# Editing a nanobody against a phosphotransferase enzyme family protein

The target was a phosphotransferase enzyme family protein from Comamonadaceae.

Target sequence: MLPRDSAAHAPKLIDWDGWHLGVGVWDLAYMMAVQWDRGVRQRFEMPLLDRYHAALAASGVTGYSREALQEDYRLAVLMHMRTPIARFARTMSAYVWWPQLTRIQHAVEDLRCLDLLA

Starting nanobody, numbered sequentially rather than by an antibody scheme: QVQLVESGGGLVQAGGSLRLSCAASGFPLSIGITAWYRQAPGKEREWVAAIYAVDGSTKYADSVKGRFTISRDNAKNTVYLQMNSLKPEDTAVYYCYVLGLTEYWGQGTQVTVSA

Structure prediction before any mutation:
């Protein structure tokens, strides 16, 4: 089993009042598309992105639309394909990387990330 | 080092069939996502089809659904695109794409469908 370093990257995302300025789209994609089961991700993904976008606006970020966030998130999901594959390549336990590979590929499919390359 | 080699393109009459192949070396297609893209002269590249390794699910662009079939042969580390009922608007360079540790693109194979 991998250590819980990924939880340290996003411990405040589910605490809407306590998110950190350092949390980025890359960390959101890791949490939701790599770590969460498909059903949980599909239920909460868009509401969480809405909350993240609102928090950016409340912190003074301007000129960054919800649609731009959506595209950046889809790209981060696509790029996280490497995350479980790198763990496979390092001969880590299949109990870790196979579920993560499954989750990320489902997210790439569900979010239609391959259209970004067109 | 990952290499993708497309083959199977050519000239075919409308209504005909072609089978494209994408043979990969240096990466097992059984753990990645493989897709086909195409680009006609003067047009933007478009996604055509994909096969996802984990459940073998396949997805198609609306313009080819029902006519094209993507499949994988893990023993040969090769992905195929069977193209049936070809139309002149299917004329394009077809590119194999593999998403693994990074993105890998083939050099492309020309498909030309004559009226």
């Amino acid at each position: 089993m991998l250590p819980r370093d990924s939880a340290a990257h996003a411990p405040k995302l589910i605490d809407w009042d306590g998110w950190h300025l350092g949390v980025g789209v890359w960390d959101l994609a890791y949490m939701m598309a790599v770590q969460w089961d498909r059903g949980v991700r599909q239920r909460f993904e868009m509401p969480l992105l809405d909350r993240y976008h609102a928090a950016l606006a409340a912190s003074g970020v301007t000129g960054y639309s919800r649609e731009a966030l959506q595209e950046d998130y889809r790209l981060a999901v696509l790029m996280h394909m490497r995350t479980p594959i790198a763990r496979f390549a390092r001969t880590m336990s299949a109990y870790v990387w196979w579920p993560q590979l499954t989750r990320i590929q489902h997210a790439v499919e569900d979010l239609r990330c391959l259209d970004l390359l067109a | 080092q990952v290499q993708l080699v497309e083959s199977g393109g050519g000239l075919v009459q409308a209504g005909g069939s072609l089978r494209l192949s994408c043979a990969a070396s240096g990466f097992p297609l059984s753990i990645g996502i493989t897709a086909w893209y195409r680009q006609a002269p003067g047009k933007e590249r478009e996604w055509v089809a994909a096969i996802y390794a984990v459940d073998g699910s396949t997805k198609y662009a609306d313009s080819v659904k029902g006519r094209f079939t993507i499949s994988r042969d893990n023993a040969k580390n090769t992905v195929y695109l069977q193209m049936n009922s070809l139309k002149p608007e299917d004329t394009a360079v077809y590119y194999c794409y593999v998403l693994g540790l990074t993105e890998y693109w083939g050099q492309g194979t020309q498909v030309t469908v004559s009226a």

The structures and binding effects described here are a prediction model's presumably reasonable estimates, and none was measured.

## F27W, I31Y, Y97V and E103Q

For the mutant combining F27W, I31Y, Y97V and E103Q, predicted binding strength fell far below that of the starting design. In the binder's CDR1, Phe27 had rested on target Ile85, while Ile31 had touched target Ile85, Phe88 and Leu101 and made a backbone hydrogen bond to Gln105. In CDR3, Tyr97 had lain against target Leu117, which Glu103 only grazed.

The mutant could not be placed reliably on the target, and no single edit could be blamed. The starting design remained the running best.

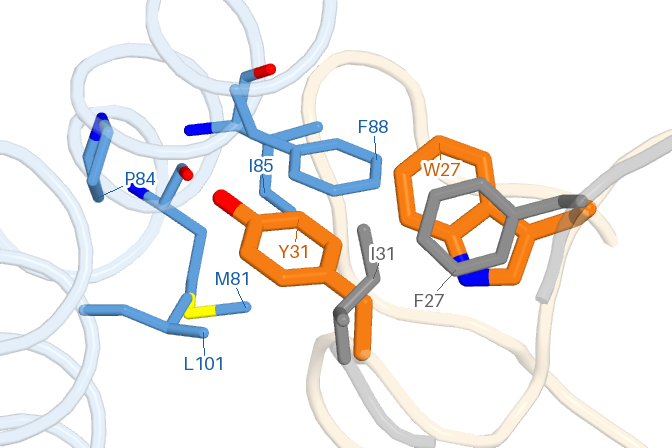
I31Y and F27W are overlaid on the earlier pose near target Ile85, Phe88 and Leu101, with old side chains gray, new ones orange and target residues blue. Throughout, dashed lines are the polar contacts of just the one model drawn; the description keeps to bonds found in a majority of the models.

## V54F

For V54F, the computed verdict on binding was strongly unfavorable. Val54 in CDR2 had nestled among target Trp98, Leu101, Thr102 and Gln105, with a backbone hydrogen bond to Gln105. Phenylalanine kept the hydrophobic character but yielded no dependable complex, suggesting that this helical surface had too little room for the ring.

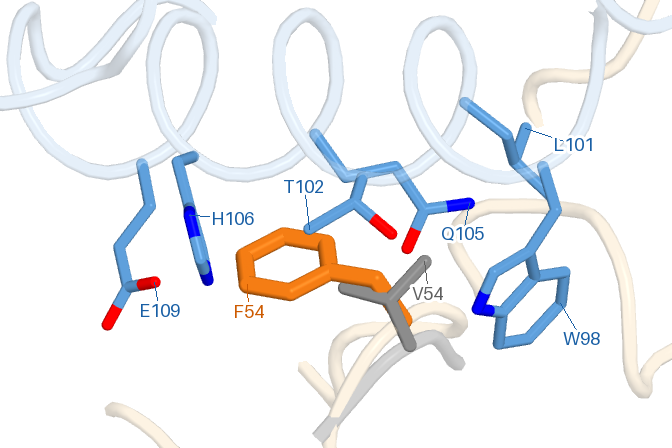
V54F is overlaid on the earlier pose beside target Trp98, Leu101, Thr102 and Gln105.

## Y52M

The binder bearing Y52M was predicted to engage the target far less tightly than the running best did. Tyr52 in CDR2 had lain across target Gln105, Val108 and Glu109, and with methionine the binding arrangement became uncertain. A broad, rigid ring can cover both a valine and the carbon stems of polar side chains, which a slender, flexible chain probably did less well.

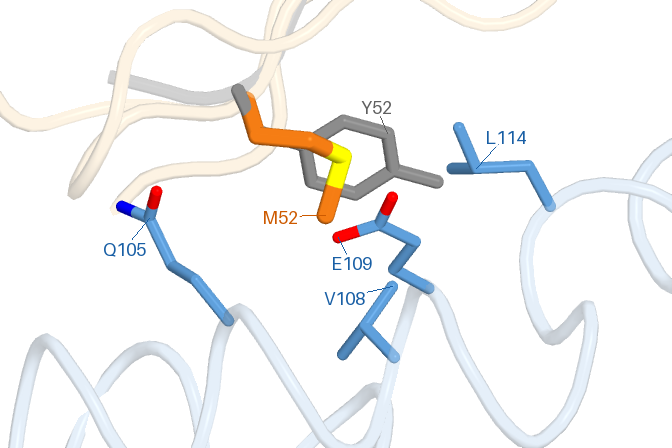
Y52M is superimposed on the earlier pose with target Gln105, Val108, Glu109 and Leu114.

## I31Y

Modelled affinity after I31Y alone was sharply reduced. Binder Ile31 had met a hydrophobic patch of target Ile85, Phe88 and Leu101, whereas the mutant found no convincing placement. Tyrosine may have been too bulky, or its hydroxyl costly to bury. This edit could have sufficed to spoil the first mutant, although that did not clear the other three.

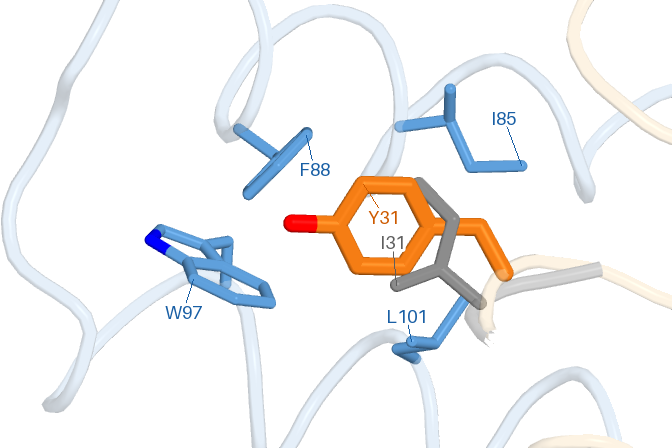
I31Y is overlaid on the earlier pose near target Ile85, Phe88, Trp97 and Leu101.

## A53P

The A53P mutant gave a predicted gain in affinity. Ala53 in CDR2 had offered a backbone hydrogen bond to target Gln105. Proline, which has no backbone NH, lost that bond but pressed against target Met81, Leu101 and Gln105. The added side-chain contact plausibly outweighed the loss.

Other contacts shifted too. Binder Ile31 lost target Leu101 and its hydrogen bond to Gln105, binder Ile33 traded target Gln105 for Leu114, and binder Glu103 reached target Met79. A53P was carried forward.

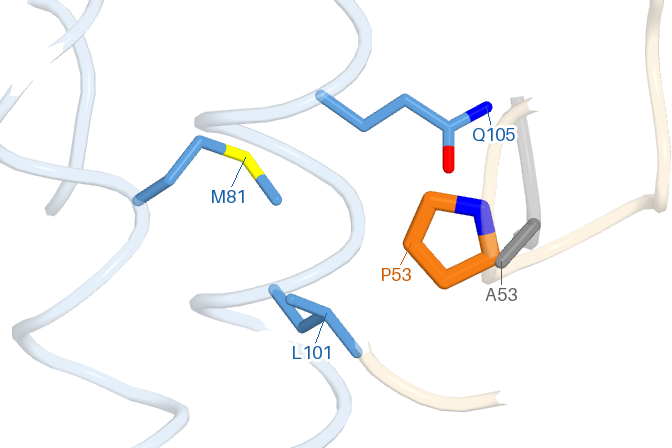
A53P is shown with target Met81, Leu101 and Gln105.

## F27H, G32S, L99I and G100L

On this prediction, F27H, G32S, L99I and G100L together would make binding much weaker. In CDR1, Phe27 had leaned on target Ile85, with Gly32 just brushing it. In CDR3, Leu99 had contacted target Leu78 and Met81, and Gly100 had skimmed Arg82 and Ile85.

No trustworthy complex emerged. Adding side chains at two glycines so near the target could have caused crowding or strained the loops, but the four effects could not be separated.

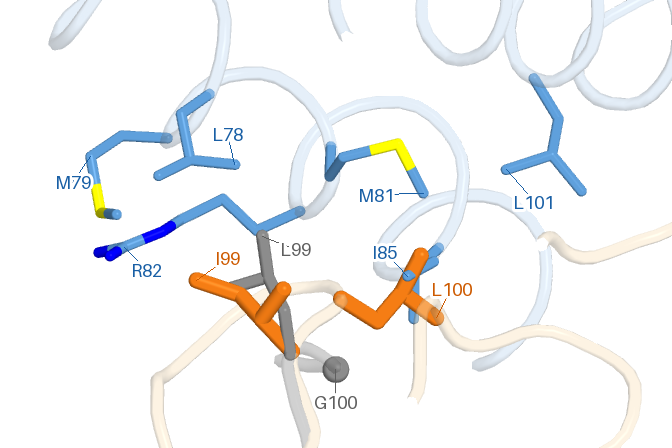
L99I and G100L are overlaid on the earlier pose near target Leu78, Met81, Arg82 and Ile85.

## V54L

For the V54L mutant, the expected strength of binding shrank greatly. Leucine kept valine's contacts with target Trp98 and Leu101 but lost Thr102 and Gln105, including the backbone hydrogen bond. A new contact between binder Tyr52 and target Val108 did not compensate. Together with V54F, this suggested that even one extra carbon kept CDR2 from seating closely against the helix.

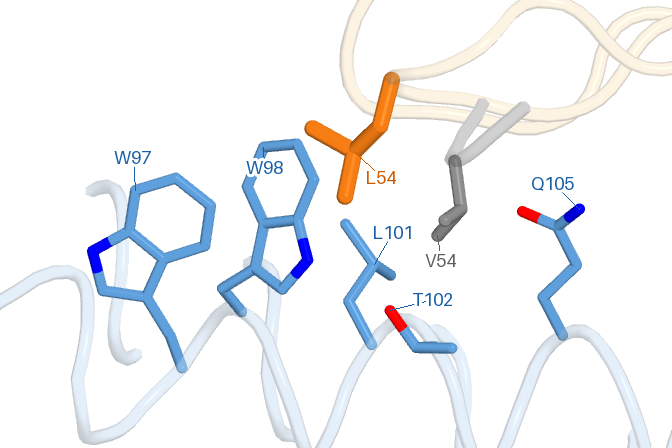
V54L is shown among target Trp98, Leu101, Thr102 and Gln105.

## G100S

With G100S, the predicted binding verdict was heavily unfavorable. Gly100 in CDR3 had made only glancing contact with target Arg82 and Ile85, yet serine left the binder without a credible position. Those contacts did not explain so large a loss. Glycine may have allowed a backbone turn or a close approach that serine could not.

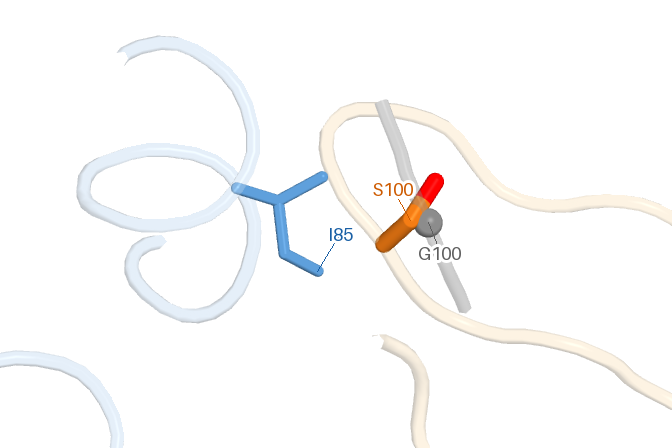
G100S is superimposed on the earlier pose next to target Ile85.

## L99F

The binder bearing L99F was expected to hold the target much less tightly than the running best did. At this CDR3 position, phenylalanine retained target Leu78 and Met81 and added Met79 and Arg82, while binder Glu103 lost Met79. Touching more residues therefore did not mean a better fit. The rigid ring may have sat awkwardly, though the contacts alone did not show why.

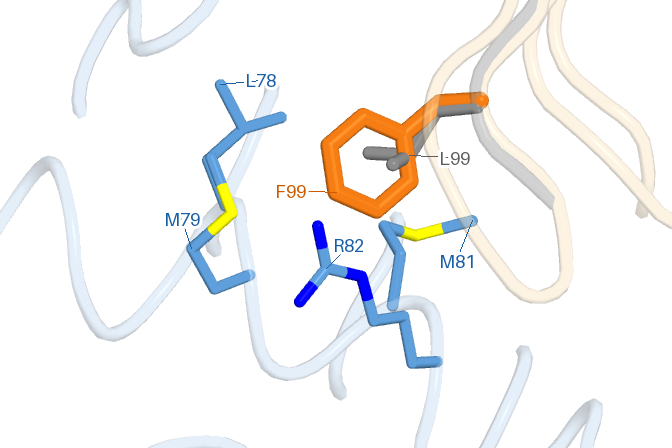
L99F is shown against target Leu78, Met79, Met81 and Arg82.

## I33F

Computed affinity after I33F dropped steeply. Phenylalanine at this CDR1 position touched target Met81 and Leu114, just as isoleucine had, but its surroundings changed. Binder Phe27 lost target Ile85, binder Val54 lost target Thr102, and binder Tyr52 exchanged target Glu109 for Met81. Binder Arg45 reached target Ala118, and binder Leu101 gained a backbone hydrogen bond to target Arg82. Such scattered changes suggested that the ring had nudged the whole binder into a poorer fit.

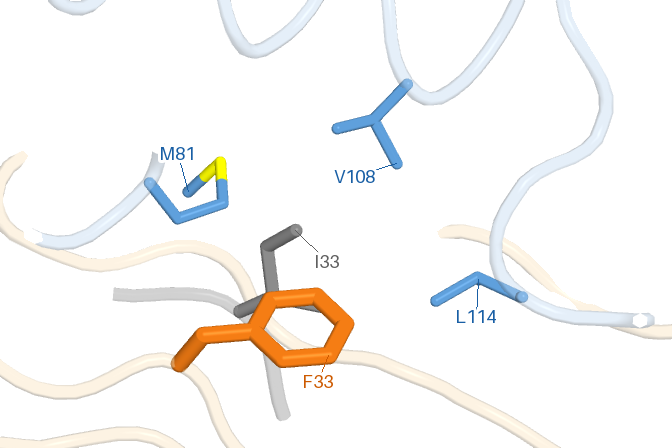
I33F is shown with target Met81, Val108 and Leu114.

## I31W

The I31W mutant brought a predicted loss of affinity. Tryptophan touched target Phe88, as Ile31 did in the running best, and binder Leu99 picked up target Met79. The contacts offered no clear cause. The loss was milder than with tyrosine, tested before A53P, but both results pointed to a preference for a compact aliphatic side chain.

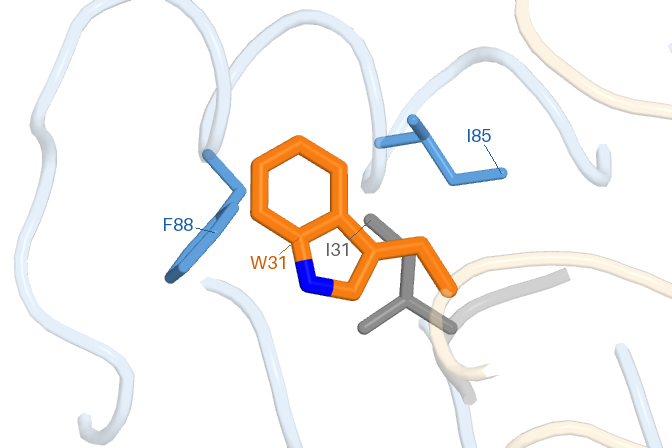
I31W is shown beside target Ile85 and Phe88.

## L99M

On this prediction, L99M would make binding stronger. Methionine preserved leucine's contacts with target Leu78 and Met81 and extended to Met79. Elsewhere, binder Ile33 gained target Val108, binder Lys59 formed a salt bridge with target Glu109, and binder Pro53 lost target Met81. Phenylalanine had also reached Met79, so the benefit may have come from doing so without a bulky ring. L99M joined A53P in the running best.

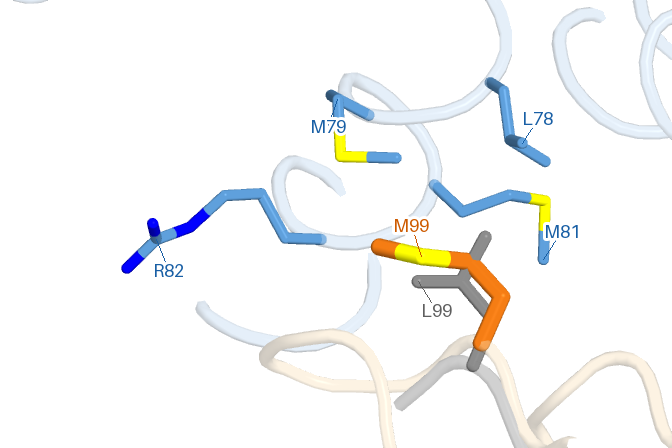
L99M is shown against target Leu78, Met79, Met81 and Arg82.

## G32D, D55K, K59R and G100Q

For the mutant with G32D, D55K, K59R and G100Q, modelled binding strength fell drastically. In CDR2, Asp55 had hydrogen-bonded to target Gln105, and Lys59 had paired with target Glu109. Both binder glycines had lightly touched target Met81 and Ile85, with Gly100 also near Arg82. The mutant had no reliable bound structure. G100Q was a reasonable suspect given G100S, but it was not tested alone.

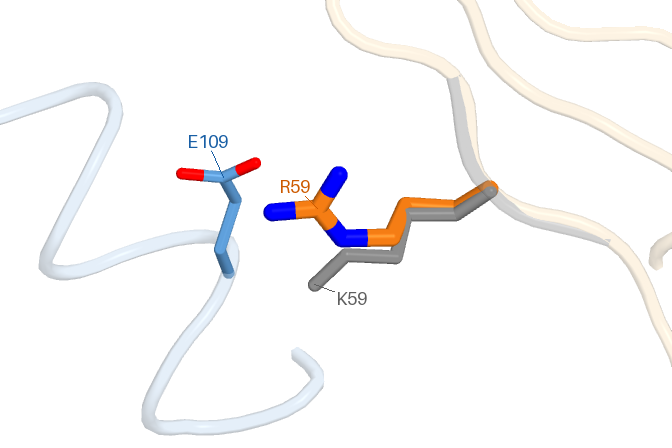
K59R is overlaid on the earlier pose beside target Glu109.

## P53S

For P53S, the computed verdict on binding was neutral. Serine exchanged proline's packing against target Leu101 and Gln105 for backbone and side-chain hydrogen bonds to Gln105. Binder Ile31 recovered target Leu101 and its bond to Gln105, and binder Ile33 moved from target Leu114 to Gln105. Binder Trp47 lost target Leu114, and binder Asp55 lost its bond to Gln105.

Packing and hydrogen bonding thus seemed comparable ways for a small residue to engage this spot. The running best kept proline.

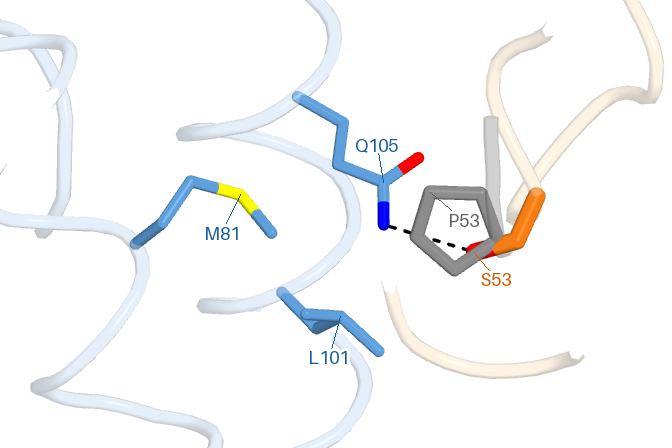
P53S is shown with target Met81, Leu101 and Gln105.

## M99I

The binder bearing M99I was predicted to engage the target about as tightly as the running best did. Isoleucine held target Met79 and Met81 but released Leu78. Binder Ile33 lost target Leu114, and binder Lys59 lost its salt bridge to target Glu109. Methionine's flexibility was apparently unnecessary, since a branched aliphatic residue that also reached Met79 did about as well. Met99 stayed.

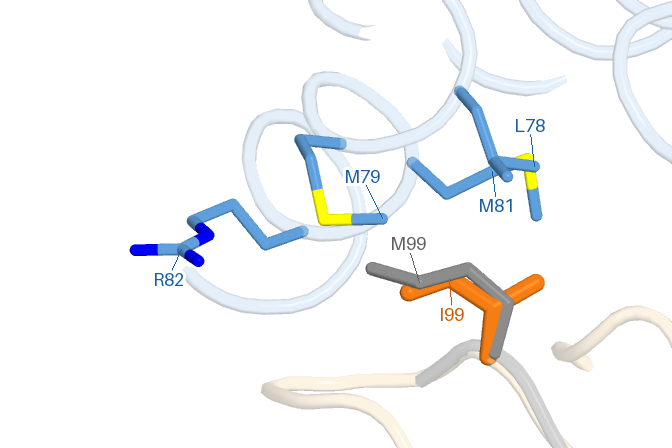
M99I is shown near target Leu78, Met79, Met81 and Arg82.

## G32A, T34S, D55G and Y97N

Predicted affinity after G32A, T34S, D55G and Y97N improved. In CDR1, Ala32 grazed only target Ile85, where glycine had also brushed Met81, and position 34 made no lasting contact before or after. Gly55 gave up aspartate's hydrogen bond to target Gln105, and Asn97 gave up tyrosine's contact with target Leu117.

The new contacts lay elsewhere: binder Pro28, Ile31 and Trp47 met target Phe88, Trp97 and Leu117, respectively. Meanwhile, binder Ile33 lost target Val108 and Leu114, and binder Tyr37 lost its hydrogen bond to the Leu114 backbone. The loops may have resettled onto hydrophobic surface, but no edit could be credited individually. All four were kept.

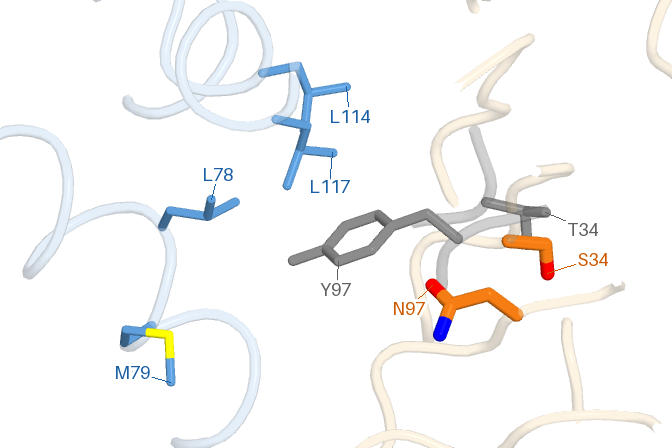
Y97N and T34S are shown with target Leu78, Met79, Leu114 and Leu117.

## The final design and what the target wants

The overall best carried G32A, T34S, A53P, D55G, Y97N and L99M. It had a confidently modelled interface and was predicted to bind far better than the start.

Final sequence: QVQLVESGGGLVQAGGSLRLSCAASGFPLSIAISAWYRQAPGKEREWVAAIYPVGGSTKYADSVKGRFTISRDNAKNTVYLQMNSLKPEDTAVYYCNVMGLTEYWGQGTQVTVSA

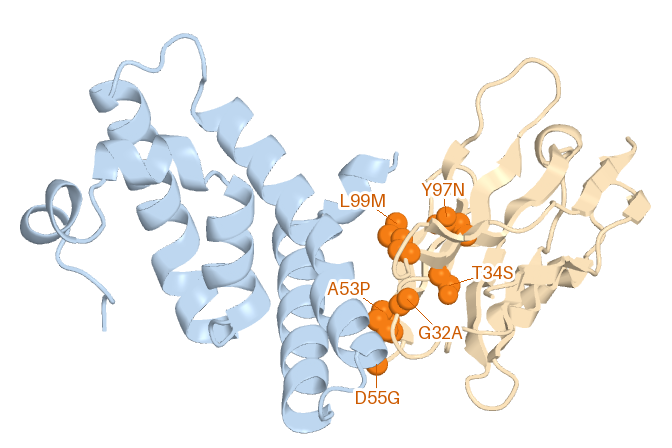
The final complex is shown with the target pale blue, the binder pale orange and side chains that differ from the start as orange spheres.

The predictions favored closely fitted hydrophobic contact along the target's helices. Binder Phe27, Pro28, Ile31 and Leu101 covered the patch around target Ile85 and Phe88, while binder Ile33 and Met99 met target Met81 and Leu78. Isoleucine was preferred at binder positions 31 and 33, and methionine or isoleucine at 99.

Around target Gln105, they favored a CDR2 with aromatic Tyr52, a small proline or serine at 53, and compact Val54. In the final model, binder Ser57 hydrogen-bonded to target Glu109, binder Lys59 paired with target Asp115, and framework Trp47 covered target Leu117, though none of these was probed alone.

The changes to avoid, on these predictions, were aromatic rings at binder positions 31, 33 and 99, side chains larger than valine at 54, loss of the ring at 52, and replacement of Gly100.